The target is a MarR family DNA-binding transcriptional regulator: MAAKTAGAGLEERWRDILSVHARTMCEIDRSLHPHGLGASDFEVLDILASEAPREGDHCRVQNLVGRVHLSQSALSRLIGRLEKEGLVERSVCMEDRRGVWVALTRKGRDLHTEVLPLQRAALDRMLGTARETSRETP

The starting design is a 66-residue minibinder: SEKEKKIREYYSDEMDIFRDYFRTLAKSLGLSEGEKAELNKGLNVFIAAIQEAEQAALDAVEAAEQ

The site is mostly helical. Target W14, R15 and L18 lie at one end, A22, M25 and C26 form a nonpolar middle, and D29, R30, H33 and R81 make the other end polar. A target loop carrying H69, L70 and S71 runs alongside. The binder covers this surface with two helices joined by a loop. Every structure and outcome here is computed, and none is measured.

Q: Binder E38, in helix 2, rests against target R15 and L18. What does E38N do?

A: Predicted affinity falls, and the start remains the working design. The variant has no reliable pose, so its contacts cannot say why.

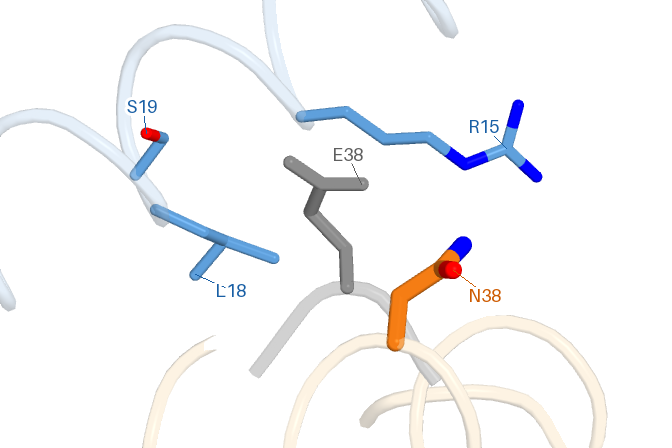
E38N overlaid on the earlier pose near target R15, L18 and S19, with the old side chain gray, the new one orange and target residues blue. The close-ups each come from a single predicted structure, whose polar contacts are dashed; the discussion ignores those that don't recur across predictions.

Q: Binder loop residue L31 touches target W14, while in helix 2, E38 meets target R15 and L18, and F46 covers target M25 and C26. How does L31V/E38Q/F46R fare?

A: It ranks far lower, with no dependable pose. A charge on the nonpolar middle may be costly, but no swap is isolated.

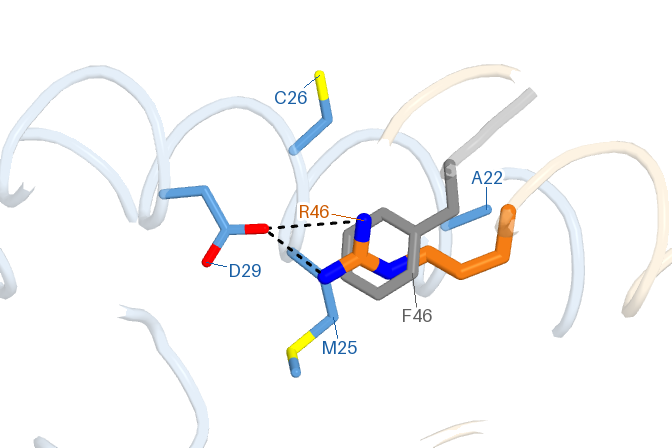
F46R beside target A22, M25, C26 and D29.

Q: Binder L29, late in helix 1, leans on target W14. What about L29H?

A: Predicted affinity falls sharply, and the binder's placement becomes uncertain. The more polar histidine probably covers tryptophan's ring less well than leucine does.

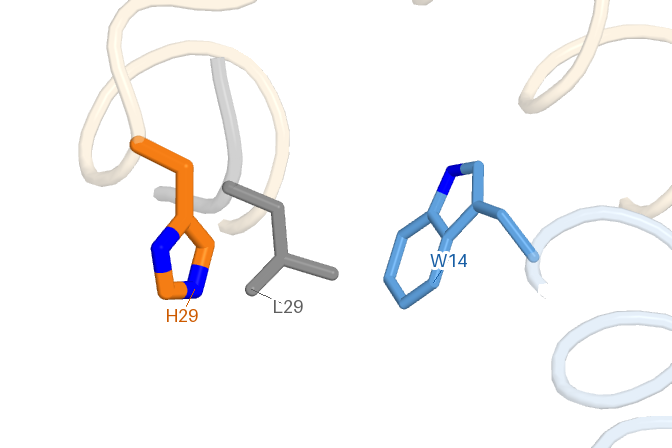
L29H beside target W14.

Q: In helix 1, binder E14 forms a salt bridge with target R81 near the acidic D29 and D41, and binder I17 touches target L78. What comes of E14F/I17K?

A: It is predicted to bind far worse and has no trustworthy pose. Losing the bridge, putting a charge against leucine, or both could be responsible.

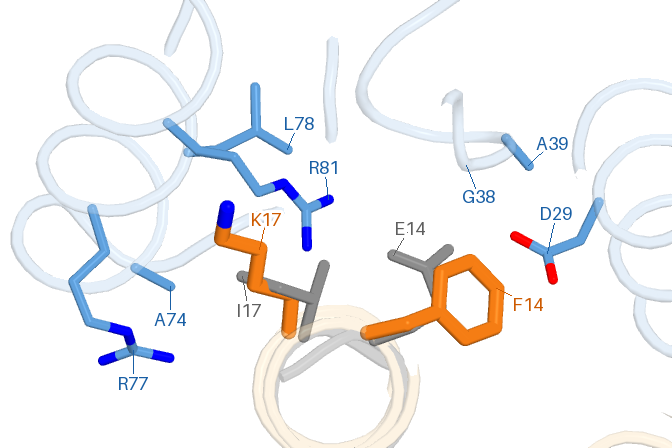
E14F/I17K overlaid on the earlier pose near target D29, L78 and R81.

Q: Binder S28, in helix 1, only grazes target H69. What does S28E do?

A: Predicted affinity rises, and this becomes the working design. Glutamate hydrogen bonds to H69, likely because it reaches farther than serine. Binder F46 also picks up target D29.

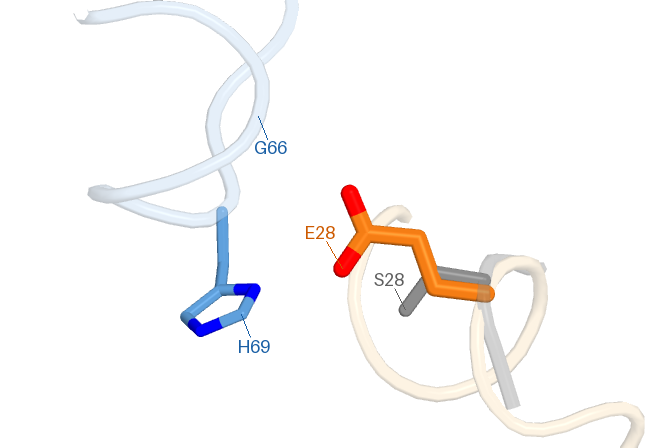
S28E beside target G66 and H69.

Q: Binder A49, in helix 2, just brushes target C26. How does A49N compare?

A: It ranks higher and is kept. The asparagine makes no lasting contact, so the cause is unclear, though the backbone of binder G34 gains a hydrogen bond to target R15.

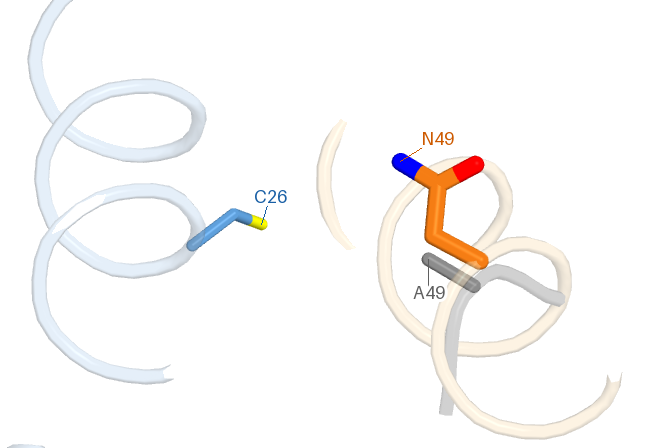
A49N beside target C26.

Q: Binder E35, early in helix 2, hydrogen bonds to target W14 and lies against W14 and L18. What happens with E35Q?

A: Predicted affinity holds about level, and the swap is left out. Glutamine moves its hydrogen bond to target E11, plausibly an even trade.

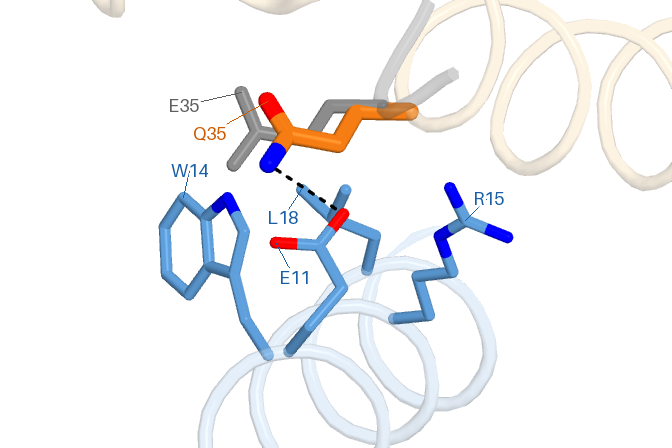
E35Q among target E11, W14, R15 and L18.

Q: Binder E14 still pairs with target R81, close to target D29 and D41. What does E14Y do on its own?

A: It is computed to be strongly unfavorable. Tyrosine hydrogen bonds to target D29 and the G38 backbone, but the salt bridge goes, as do contacts elsewhere with target A39 and R15. Pairing with R81 seems to outweigh any repulsion from the nearby acids.

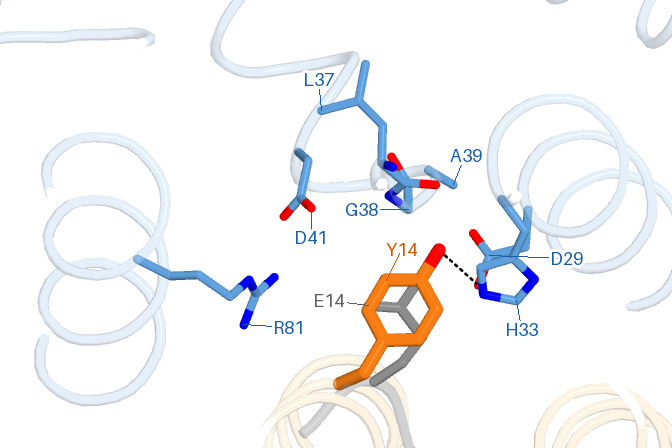
E14Y among target D29, G38, D41 and R81.

Q: Binder Y10, in helix 1, touches target H33 and G36 and hydrogen bonds to the L37 backbone, while binder E38 lies on target R15. What about Y10F/E38D?

A: It ranks about the same and is set aside. Phenylalanine trades the hydrogen bond for packing against target L37 and R81, and aspartate forms a salt bridge with R15. Losses elsewhere, including binder D13's bridge to R81, may cancel the gains.

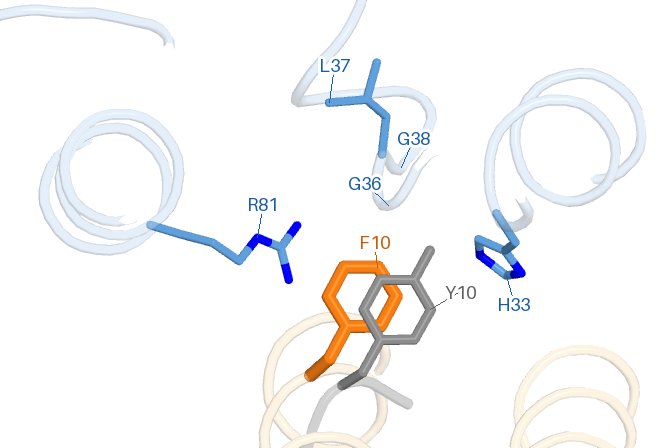
Y10F beside target H33, G36, L37 and R81.

Q: Binder F46 sits against target C26 and D29, with Y10 and E38 placed as before. How does Y10F/E38D/F46V fare?

A: It is predicted to bind better, and all three swaps enter the working design. F10 packs as in the previous variant, D38 touches target R15, and V46 keeps target C26. Since Y10F/E38D alone is neutral, F46V makes the difference in this setting, perhaps because a smaller side chain fits more comfortably.

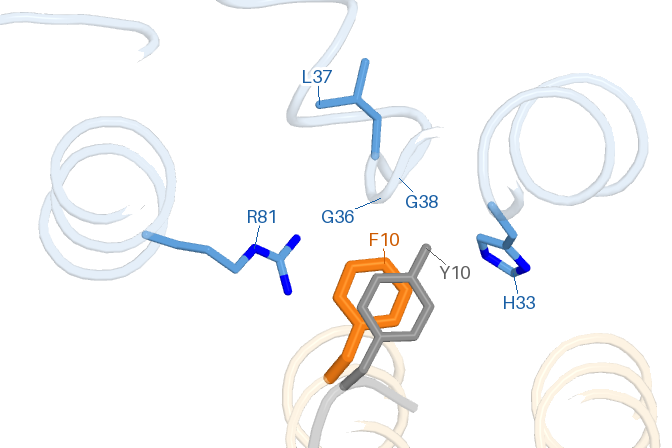
Y10F, as part of Y10F/E38D/F46V, near target H33, L37 and R81.

Q: Binder E35 still touches and hydrogen bonds to target W14. What does E35Q do in this background?

A: This time it ranks higher and is carried forward. Glutamine stays against W14 without the hydrogen bond, and binder F22 loses target A22. These contacts don't explain the gain, which appears to depend on the surrounding swaps.

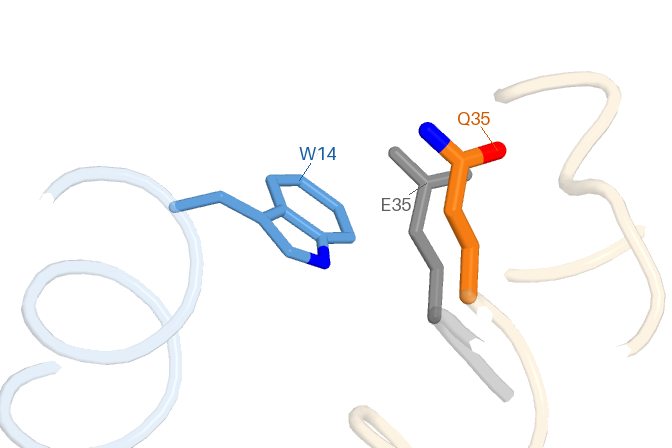
E35Q beside target W14.

Q: Binder G42, in helix 2, hardly reaches target A22. What follows from G42S?

A: Predicted affinity is little changed, so glycine stays. Serine only skims target L18, S19 and A22, and gains and losses elsewhere may balance.

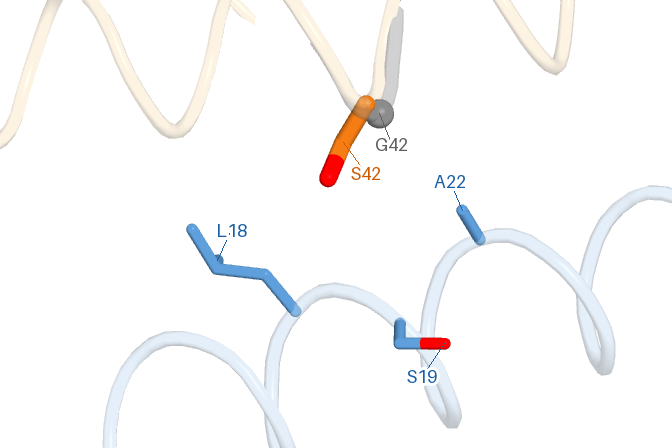
G42S near target L18, S19 and A22.

Q: Binder D38 now forms a salt bridge with target R15. How does D38Y compare?

A: The variant is predicted to bind worse. Tyrosine touches R15 without pairing with its charge, and the bulky ring may suit this spot poorly.

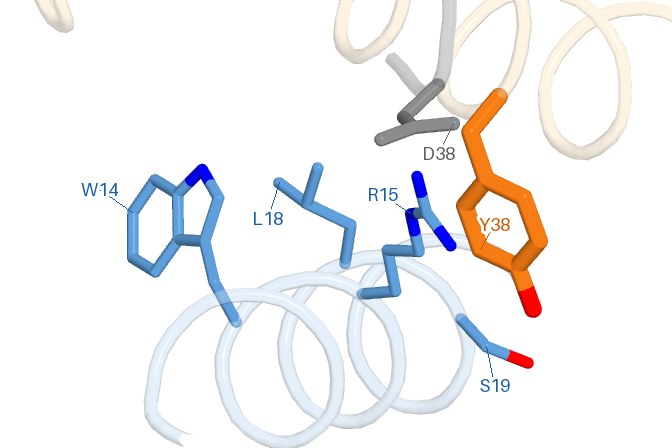
D38Y among target W14, R15, L18 and S19.

Q: Binder T24, in helix 1, meets target H69 and L70, binder L31 meets target W14, and binder V46 meets target A22 and C26. What does T24K/L31D/V46I do?

A: Predicted affinity falls steeply, and no convincing pose emerges. New charges at two packing positions are the likely suspects, though the three effects cannot be separated.

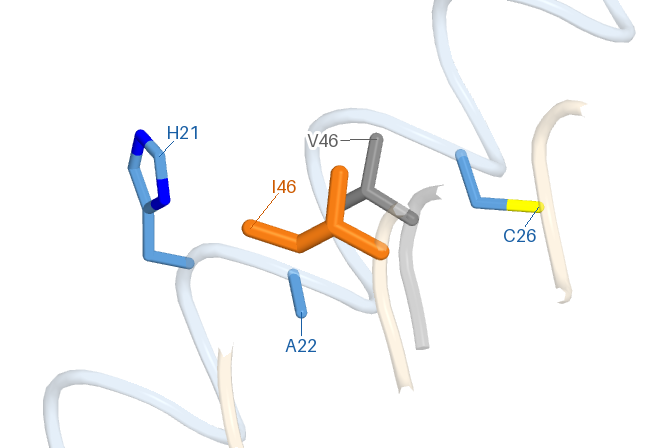
V46I beside target H21, A22 and C26.

Q: Binder N49 now rests on target C26. What about N49Y?

A: It ranks lower. Tyrosine keeps C26, reaches target R30 and hydrogen bonds to its backbone, so the contacts offer no clear reason for the drop.

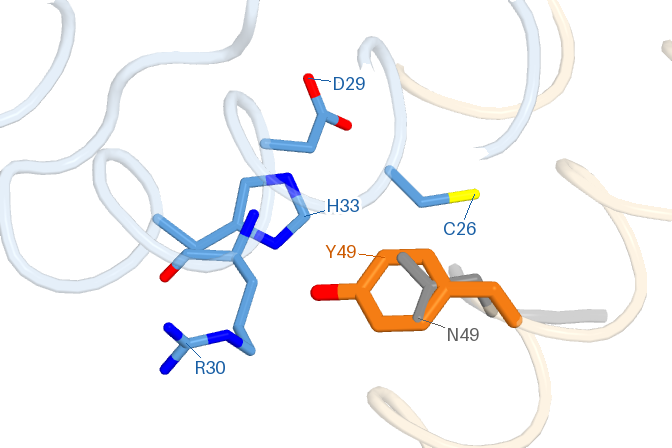
N49Y near target C26, D29, R30 and H33.

Q: Binder F18, in helix 1, lies against target M25 and D29, and binder A53, in helix 2, grazes target H33. What comes of F18K/A53D?

A: The pair is computed to be favorable and joins the working design. Lysine keeps M25 and forms a salt bridge with D29, while aspartate bridges to target R30 and hydrogen bonds to H33. Matching the target's charges probably helps, though neither swap is tested alone.

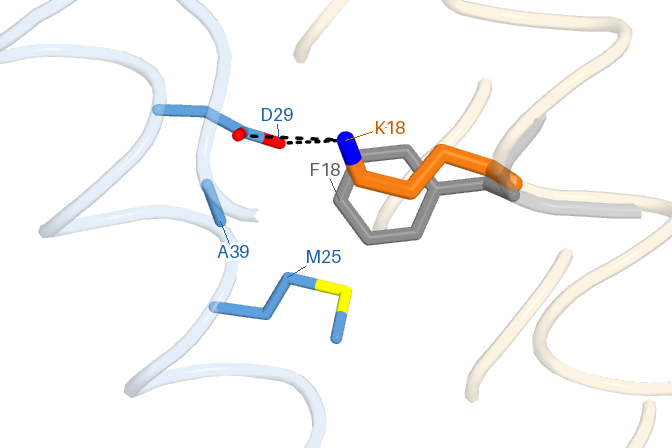
F18K beside target M25, D29 and A39.

Q: Binder D38 remains paired with target R15. What happens with D38L?

A: The ranking barely moves, and aspartate stays. Leucine lies against R15, suggesting that packing can stand in for this salt bridge.

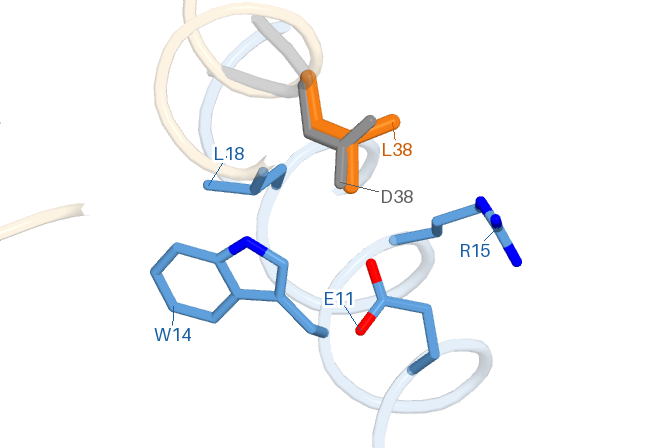
D38L among target E11, W14, R15 and L18.

Q: Binder K3 and R23, in helix 1, and V61, in helix 2, have no lasting hold on the target. How does K3E/R23G/V61A fare?

A: It is predicted to bind about as well and is not kept. The new residues don't engage the target either, which likely explains the tolerance.

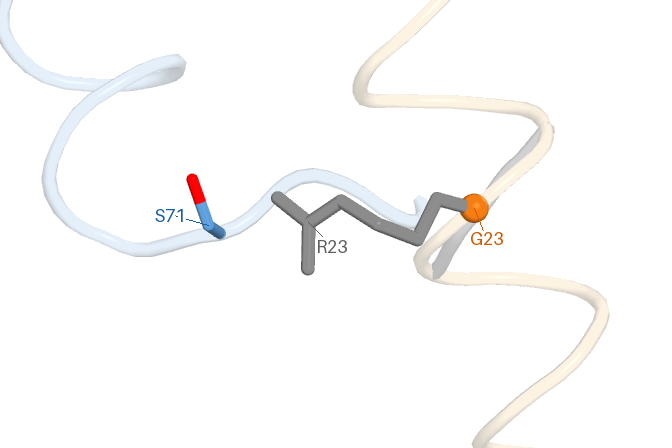
Binder R23G near target S71.

Q: Binder V45, in helix 2, lightly touches target C26. What does V45R do?

A: Predicted affinity stays roughly the same, and valine remains. Arginine packs against target A22, R23 and C26, but repulsion from that R23 may offset the benefit.

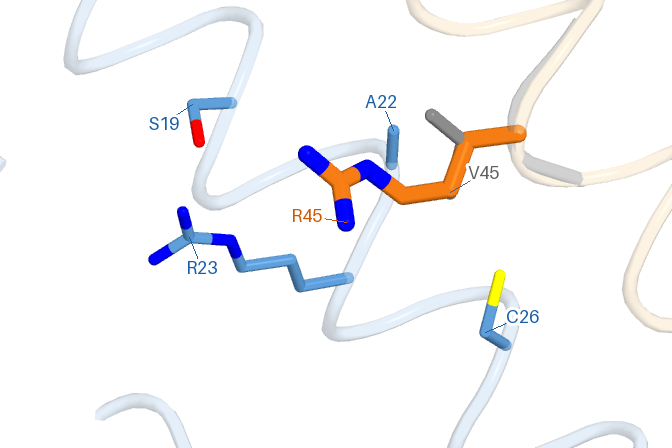
V45R beside target S19, A22, R23 and C26.

The best design overall carries Y10F/F18K/S28E/E35Q/E38D/F46V/A49N/A53D. It ranks far higher than the start, and its interface is modelled with confidence.

Its sequence is: SEKEKKIREFYSDEMDIKRDYFRTLAKELGLSEGQKADLNKGLNVVIANIQEDEQAALDAVEAAEQ

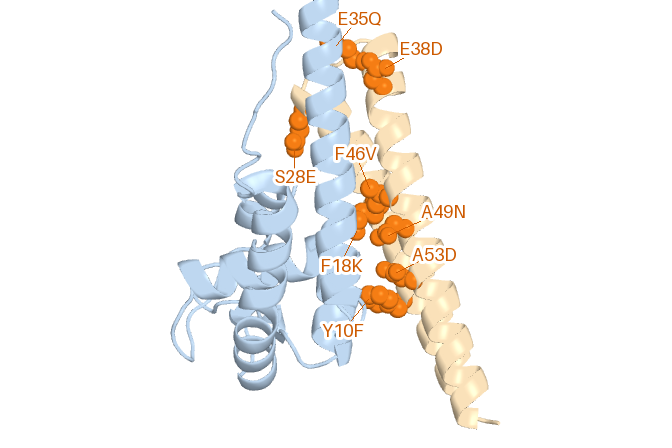
The whole final complex, with the target pale blue, the binder pale orange and side chains that differ from the start as orange spheres.

What this target wants, by these predictions, is nonpolar packing bordered by matched charges. Helix 1 carries much of the interface. Binder F10 lies against target H33, L37 and R81, and binder I17 against target L78. Binder Y21 and F22 cover target H21 and M25, and binder D20 and T24 hydrogen bond to target S71, though none of these positions is tested alone. The predictions favor glutamate at binder 14 for target R81, glutamate at 28 for target H69, and leucines at 29 and probably 31 near target W14.

At the polar end, they favor binder K18 and D53 together, opposite target D29 and R30. On helix 2, they favor a compact valine at 46, asparagine over alanine or tyrosine at 49, and glutamine at 35 in the later background. Binder 38, facing target R15, accepts an acid or leucine, while asparagine and tyrosine rank lower.

The swaps to avoid are aromatic rings in place of binder E14, histidine at 29 and, judging only from combined swaps, charges at binder packing positions 17, 24, 31 and 46.